A methionine on one of the target's helices sits in the middle of this binding site, with leucines and isoleucines around it and charged residues at the rim. The target is a DUF4224 domain-containing protein, and the binder is a nanobody, numbered here sequentially along its chain. All the structures came from modelling, and the effects on binding were predicted from them rather than measured.

The target: MNFTITEAEVIRLTGYSRQQLRRLRQGFAQNKGGKEYVADPVLRQGIDWQRYGRAVLYNDCVIGLLMIRKDGA

The starting nanobody: QVQLQESGGGLVQAGGSLRLSCAASGRTSSILIMGWFRQAPGKEREFVAAILWSNGKTYDADSVKGRFAISRDNAKNTVYLQMNSLKPEDTAVYYCAALGIIKYYGSRVRITYWGQGTQVTVSS

A model of the two together, with the target as the first chain:
């Protein structure tokens, strides 16, 4: 697996925000107004992305995954 | 608003080559990335390759690196996929895709346009 695309480049190419990408890597859970909002991770560590020290790098396939996802979800 | 038309699919023997084409028409100025996906029977649609429209940088799936090459002709709003050293596992319907970003009520909205697909069959 090659992880060569920086997070800044993914943001520039796809229009996703850094926060959206973090949520796709980690998932999230929060409670608002008594309702629980939970999302599981979408991107797989070691396959789609990997951490190298402080940097997160992405495989080329992430460009394709982000092209497929619907806006507004 | 963007229409994509694929061509160049067909039947080829293992080890052979094919060249796919995808012509974009309509409101093509909004396109940021064009690329190719494929879907074999019983499998999920998978990324093959993409090219950034502004500067021609390419991105390739690991499964096709060194065998497939995406390229473009800006004058014709056309991308190509050169497929070499084809294997039976490359058999799939190949789809052209384009990612555009438009403004809608002050927000940026991502839209992906799809072609109808072209069949590639690689025989052993």
């Amino acid at each position: 697996m090659n992880f060569t695309i920086t997070e800044a480049e993914v943001i520039r190419l796809t229009g996703y925000s850094r926060q959206q990408l973090r949520r796709l890597r980690q998932g999230f859970a929060q409670n608002k107004g008594g309702k629980e909002y939970v999302a599981d991770p979408v991107l797989r560590q070691g396959i789609d992305w990997q951490r190298y020290g402080r940097a997160v790098l992405y495989n080329d396939c992430v460009i394709g995954l982000l092209m497929i996802r619907k806006d507004g979800a | 608003q963007v229409q994509l038309q694929e061509s160049g699919g067909g039947l080829v023997q293992a080890g052979g080559s094919l060249r796919l084409s995808c012509a974009a028409s309509g409101r093509t100025s909004s396109i940021l990335i064009m690329g190719w996906f494929r879907q074999a029977p019983g499998k999920e649609r998978e990324f093959v390759a993409a090219i950034l429209w502004s500067n021609g940088k390419t991105y390739d799936a690991d499964s096709v690196k060194g065998r497939f090459a995406i390229s473009r002709d800006n004058a014709k709003n056309t991308v190509y996929l050169q497929m070499n050293s084809l294997k039976p596992e490359d058999t799939a319907v190949y789809y052209c895709a384009a990612l555009g970003i438009i403004k809608y009520y002050g927000s940026r909205v991502r839209i992906t346009y799809w072609g109808q697909g072209t069949q590639v069959t690689v025989s052993s």

At the outset, the nanobody's framework residues Phe37, Phe47 and Trp114 covered the target helix carrying that methionine, Met67, while its three CDR loops gathered around the site. Each variant was built on the current lead and compared with it.

The first variant changed Tyr59 to Ser in CDR2 and Arg110 to Glu in CDR3. Tyr59 had rested against the target's Ile5, Leu13, Asp60 and Ile63 and hydrogen-bonded to its Glu9. Arg110 had bonded to the target backbone at Thr14, Leu66 and Arg69 and formed a salt bridge with Asp71. The predicted outcome was a large loss of affinity, with no reliable docked structure. Either mutation could have been responsible: serine cannot fill a ring's space, and glutamate cannot donate arginine's hydrogen bonds.

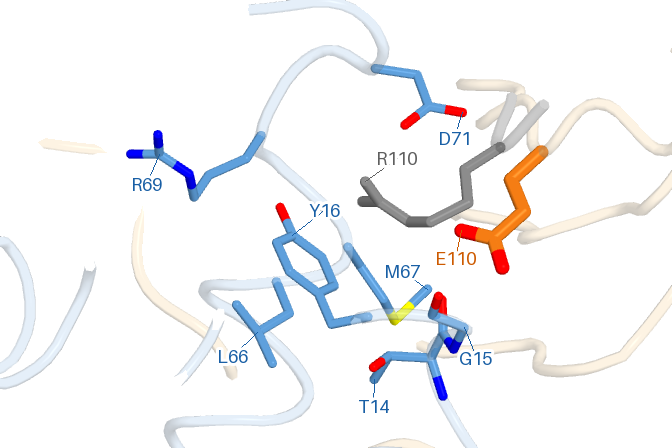
Arg110 to Glu laid onto the earlier pose near the target's Thr14, Leu66, Arg69 and Asp71, with the old side chain gray, the new one orange and target residues blue. Only one of the repeated predictions is pictured each time, with dashes for its possible hydrogen bonds; the text counts only contacts that most of the models share.

Arg110 to Tyr was then paired with Leu99 to Phe, at a CDR3 position that touched the target's Met67. The variant behaved as a badly compromised binder in the model, which could not place it with confidence. The two rings may have crowded the site, and tyrosine could hardly have reproduced arginine's backbone bonds.

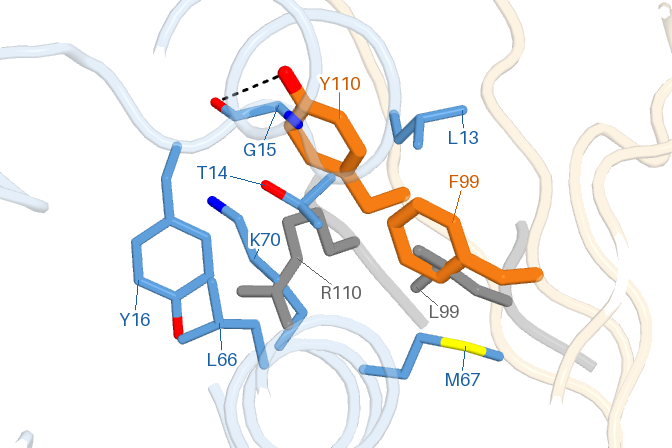
Arg110 to Tyr and Leu99 to Phe, with the target's Thr14, Tyr16, Leu66 and Met67.

Asn55 to Asp altered a CDR2 residue that had no lasting contact with the target. It was predicted to leave the binder no more or less sticky, and was not kept. The aspartate only grazed the target's Arg12, apparently too loosely for the opposite charges to help.

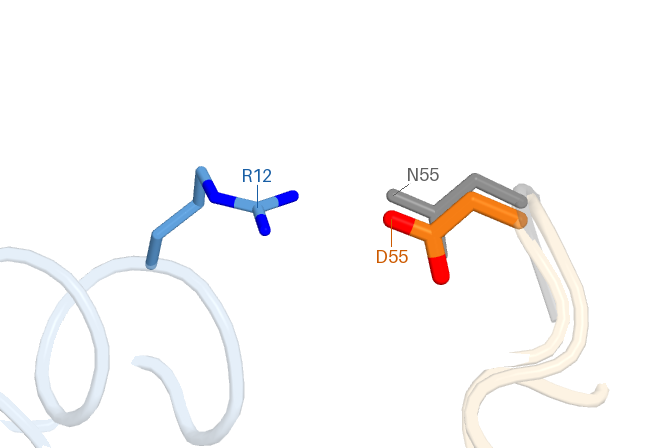
Asn55 to Asp, with the target's Arg12.

Tyr59 to Arg, on its own, replaced the ring that lay on the target's Ile5, Leu13 and Ile63. Predicted affinity decreased, and the binding pose became uncertain. Although the target's Glu9 and Asp60 were close by, a flexible, charged side chain was probably a poor cover for this greasy patch.

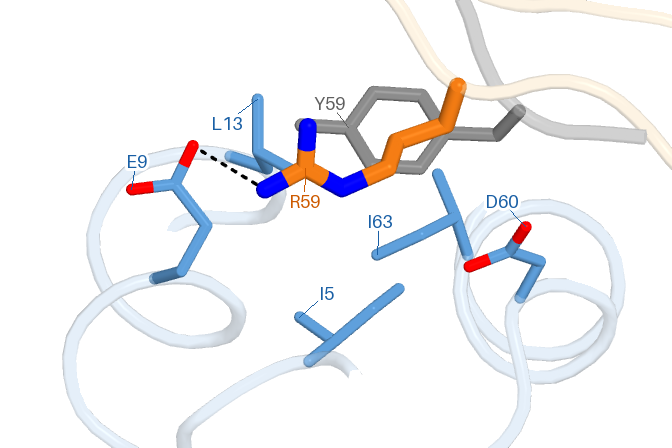
Tyr59 to Arg, with the target's Ile5, Glu9, Leu13, Asp60 and Ile63.

Leu32 to Trp in CDR1 and Ala50 to Ile in CDR2 enlarged residues that had brushed the target's Leu13 and Ile63, respectively. The computed result was a neutral change, so the lead stood. Ile50 pressed against Ile63, but Tyr59 lost its own contact there, Trp32 stayed peripheral, and the salt bridges to the target's Glu9 and Asp71 disappeared. Gains and losses may have cancelled.

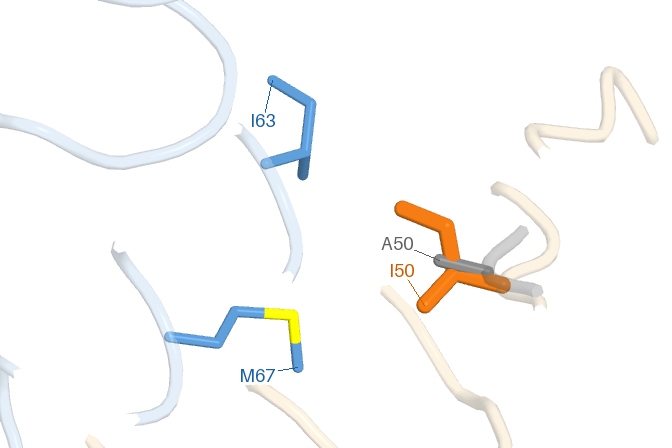
Ala50 to Ile, with the target's Ile63 and Met67.

Another variant combined Ile33 to Tyr in CDR1 with Ile101 to Val and Thr112 to Leu in CDR3. Ile33 had touched the target's Met67, Thr112 had bonded to its backbone, and Ile101 had no regular partner. The prediction was a loss of affinity, without a trustworthy pose. Crowding by the tyrosine or loss of the threonine's bond could explain it.

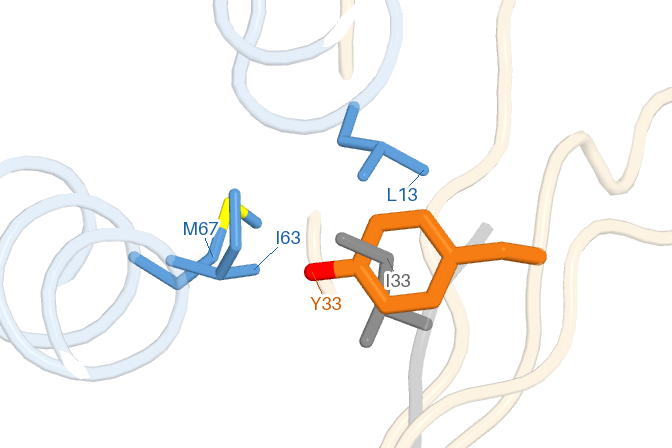
Ile33 to Tyr, with the target's Leu13, Ile63 and Met67.

Leu99 to His put a small polar ring where leucine had met the target's Met67. This variant was modelled as an improved binder and became the current lead. His99 kept the Met67 contact, while the binder's Arg110 settled against the target's Thr14 and gave up its salt bridge with Asp71. These shifts did not clearly explain the gain.

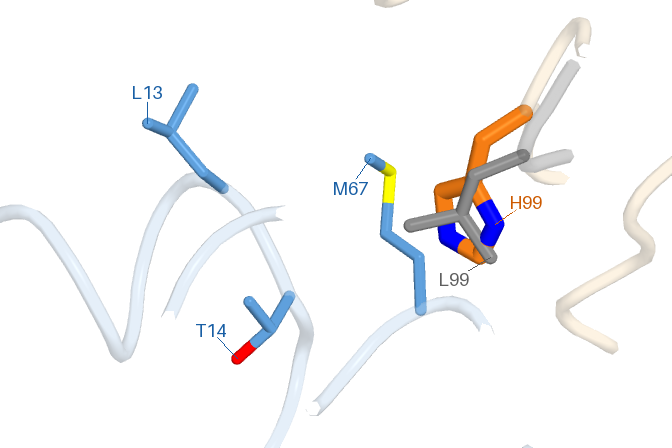
Leu99 to His, with the target's Leu13, Thr14 and Met67.

Leu32 to Thr changed a residue that made no consistent target contact in this lead. It rendered the binder less sticky in the prediction. Thr32 merely skimmed the target's Leu13, and CDR3 rearranged: the hydrogen bond to the target's Thr14 backbone passed from Arg110 to His99, and Ile101 and Arg110 picked up new packing. The contacts offered no obvious cause for the loss.

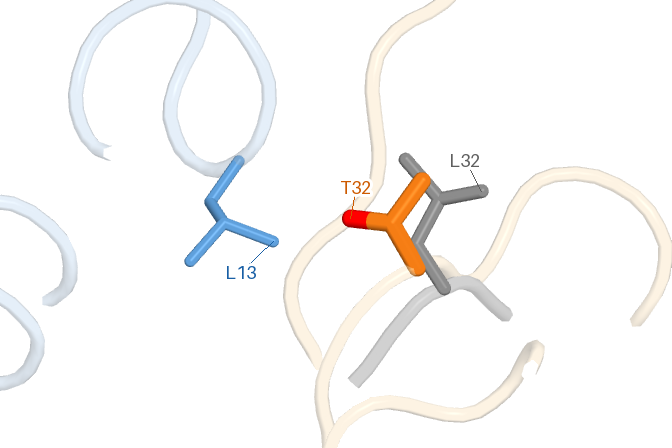
Leu32 to Thr, with the target's Leu13.

Ile33 to Gln and His99 to Val replaced two residues lying against the target's Met67. Predicted affinity decreased sharply, and no convincing complex emerged. A polar amide may have suited the hydrophobic surface poorly, though valine's short, branched shape could also have contributed.

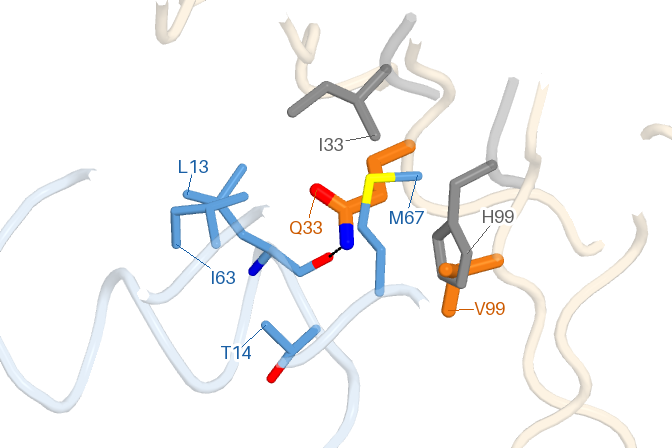
Ile33 to Gln and His99 to Val, with the target's Leu13, Thr14, Ile63 and Met67.

Lys57 to Gly and Tyr59 to Gln changed both CDR2 partners of the target's Glu9, one a salt bridge and the other a hydrogen bond. This was a major predicted setback, leaving the pose unresolved. Glutamine can form hydrogen bonds, but it probably could not replace the ring's broad contact.

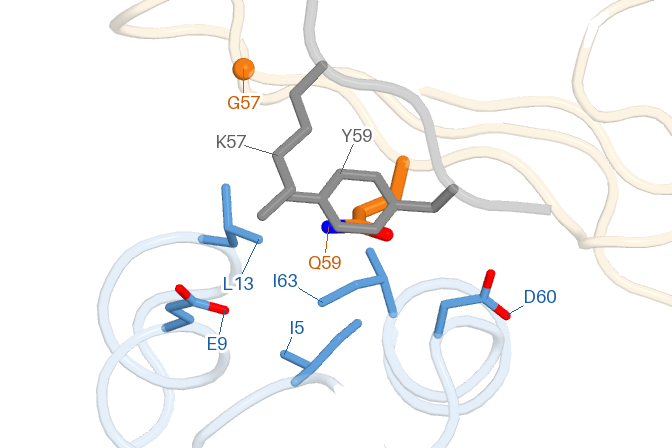
Tyr59 to Gln and Lys57 to Gly, with the target's Ile5, Glu9, Leu13, Asp60 and Ile63.

Tyr59 to Leu, on the patch around the target's Ile5 and Leu13, came with His99 to Asp, beside its Met67. The computed outcome was a steep loss of affinity, again with no dependable structure. Leucine lacked the flat ring and hydroxyl, and aspartate would have put a charge against a nonpolar surface. Their effects could not be separated.

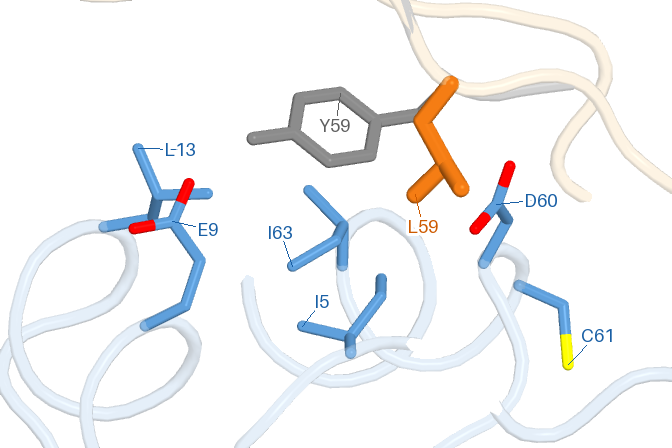
Tyr59 to Leu laid onto the earlier pose, with the target's Ile5, Glu9, Leu13 and Ile63.

Ile33 to Leu, Leu52 to Ser and His99 to Leu were made together. Ile33 and His99 had touched the target's Met67, and Leu52, in CDR2, its Leu13. The variant was predicted to be an improved binder and took over as the lead. Leu33 now reached Leu13 and Ile63 as well as Met67, Leu99 met Thr14 and Met67, and Ser52 largely withdrew from Leu13. Since position 99 had simply returned to its starting residue, the gain pointed to positions 33 and 52, perhaps because the smaller serine let Leu33 spread across the hydrophobic center.

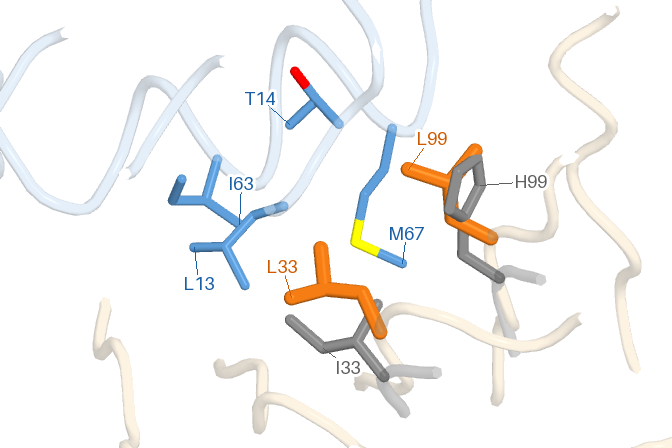
Ile33 to Leu and His99 to Leu, with the target's Leu13, Thr14, Ile63 and Met67.

Leu99 to Gly removed the side chain touching the target's Thr14 and Met67, while Arg108 to Lys changed a CDR3 residue bonded to its Gly15 backbone. The pair left the modelled binder about as sticky as before and was set aside. Gly99 hardly reached Met67 and Lys108 lost its hold, while Arg110 gained contact with Thr14. With Leu33 in place, neither original side chain seemed essential.

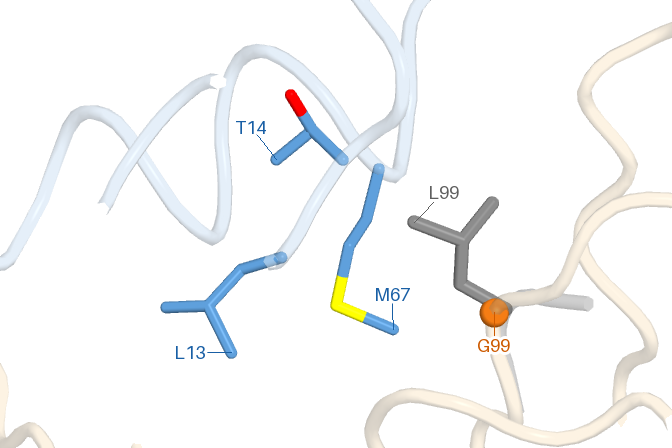
Leu99 to Gly, with the target's Leu13, Thr14 and Met67.

Ser30 to Asn changed a CDR1 residue that stood clear of the target. Predicted affinity was maintained, and the lead stayed the same. The asparagine found no partner either.

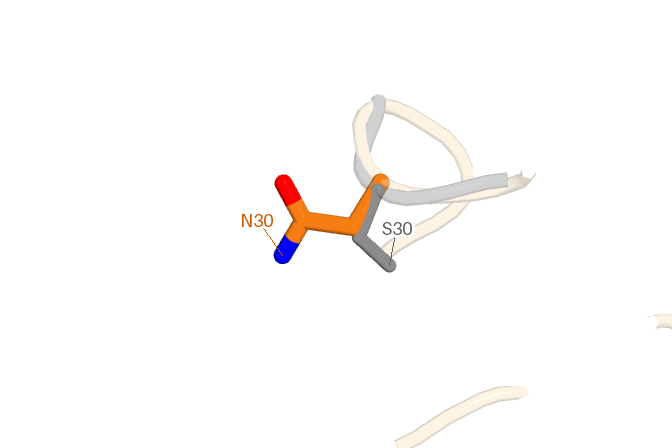
Ser30 to Asn, with no target residue near enough to draw.

Leu32 to Thr and Asn55 to Asp then returned as a pair. In this lead, Leu32 lightly touched the target's Arg12 and Leu13, and Asn55 had no steady partner. The result was a predicted improvement, and both were carried forward. Thr32 hydrogen-bonded to the Leu13 backbone, Asp55 formed a salt bridge with Arg12, and the binder's Ile101 and Thr112 gained packing on the target's Thr14 and Ile68. Neither mutation had helped alone in earlier leads, so they may have needed each other, or the new surroundings made by Leu33 and Ser52.

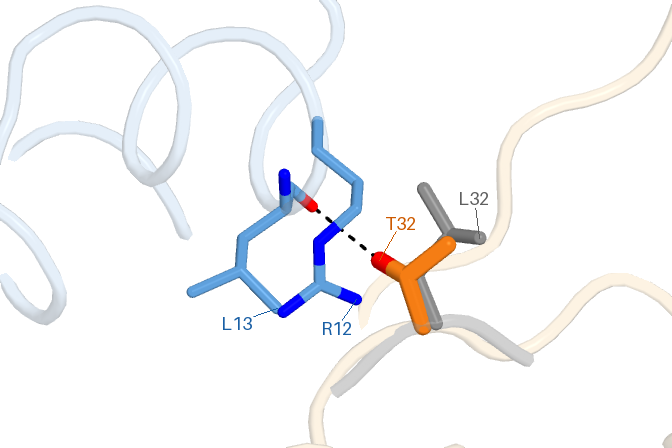
Leu32 to Thr, with the target's Arg12 and Leu13.

Lys57 to Ser took away the lysine paired with the target's Glu9. No real change in affinity was predicted, and the mutation was dropped. Ser57 made no lasting contact, and the binder's Asp60 came close to the target's like-charged Asp60. The salt bridge was apparently worth little, as is common at a solvent-exposed rim.

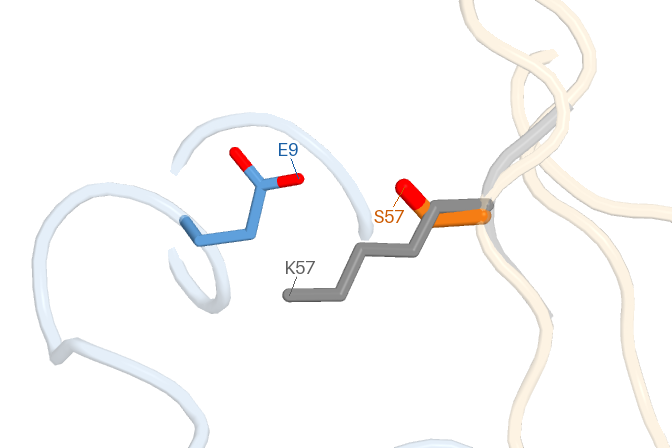
Lys57 to Ser, with the target's Glu9.

Thr32 to Asn and Arg108 to Asn swapped residues bonded to the target backbone at Leu13 and Gly15, respectively. The variant was modelled as equivalent to the current lead, which was retained. Both asparagines kept those bonds, and Asn32 added one to the target's Arg12 backbone, suggesting that hydrogen bonding mattered more here than the exact side chain.

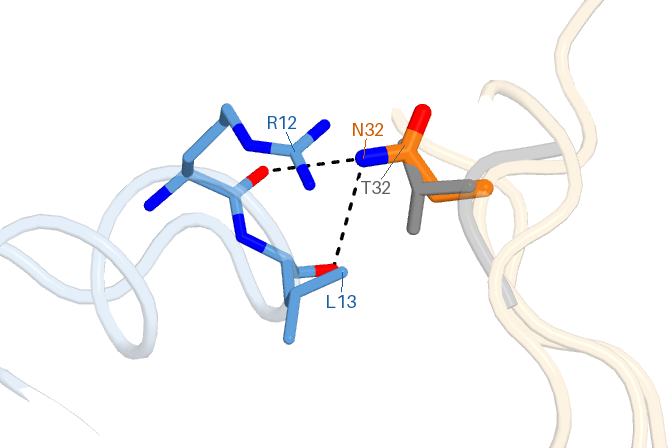
Thr32 to Asn, with the target's Arg12 and Leu13.

Thr32 to Arg, Tyr59 to Phe and Leu99 to Lys changed, in turn, the bond to the target's Leu13 backbone, the ring bonded to its Glu9, and a contact with its Thr14 and Met67. Together they made the binder less sticky in the model. Phe59 kept the packing but lost the Glu9 bond, and Arg32 bonded to the Arg12 backbone instead. Lys99 reached the target's Leu66 backbone, while Arg110 lost its bonds there and at Thr14 and Arg69, finding one at Gly15. The missing hydroxyl and the disturbed Arg110 were both plausible causes.

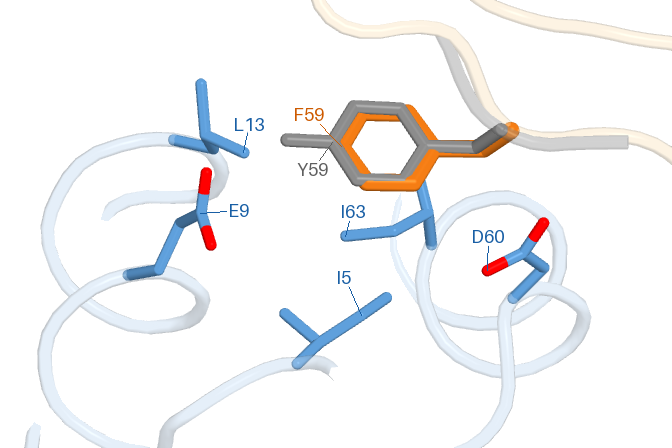
Tyr59 to Phe, with the target's Ile5, Glu9, Leu13, Asp60 and Ile63.

The best design overall carried Leu32 to Thr, Ile33 to Leu, Leu52 to Ser and Asn55 to Asp. It had a confidently modelled interface and was predicted to bind far better than the start.

Its sequence: QVQLQESGGGLVQAGGSLRLSCAASGRTSSITLMGWFRQAPGKEREFVAAISWSDGKTYDADSVKGRFAISRDNAKNTVYLQMNSLKPEDTAVYYCAALGIIKYYGSRVRITYWGQGTQVTVSS

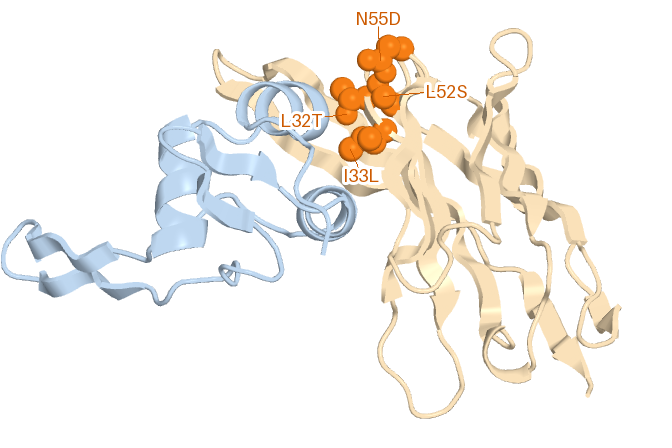
The final complex, with the target pale blue, the binder pale orange and the side chains that differ from the start as orange spheres.

For this target, the predictions favor nonpolar cover over Leu13, Ile63, Met67 and Ile68. In the binder, that came from Leu33, alongside a small Ser52, and from Phe37, Phe47 and Trp114, which were never varied. They also favor keeping Tyr59, whose ring packs while its hydroxyl reaches the target's Glu9, and Arg110, which bonds to the target backbone. Every variant replacing either fared worse, though only Tyr59 to Arg was tested alone.

At the rim, the models favor a small hydrogen-bonding residue at binder position 32 together with Asp55 facing the target's Arg12. Binder positions 30, 57 and 108 look forgiving, and position 99 accepted leucine, histidine or glycine, depending on the lead. On the same evidence, it seems best to avoid charges at 59 or 99 and bulky or polar residues at 33, remembering that most of those mutations came in combination.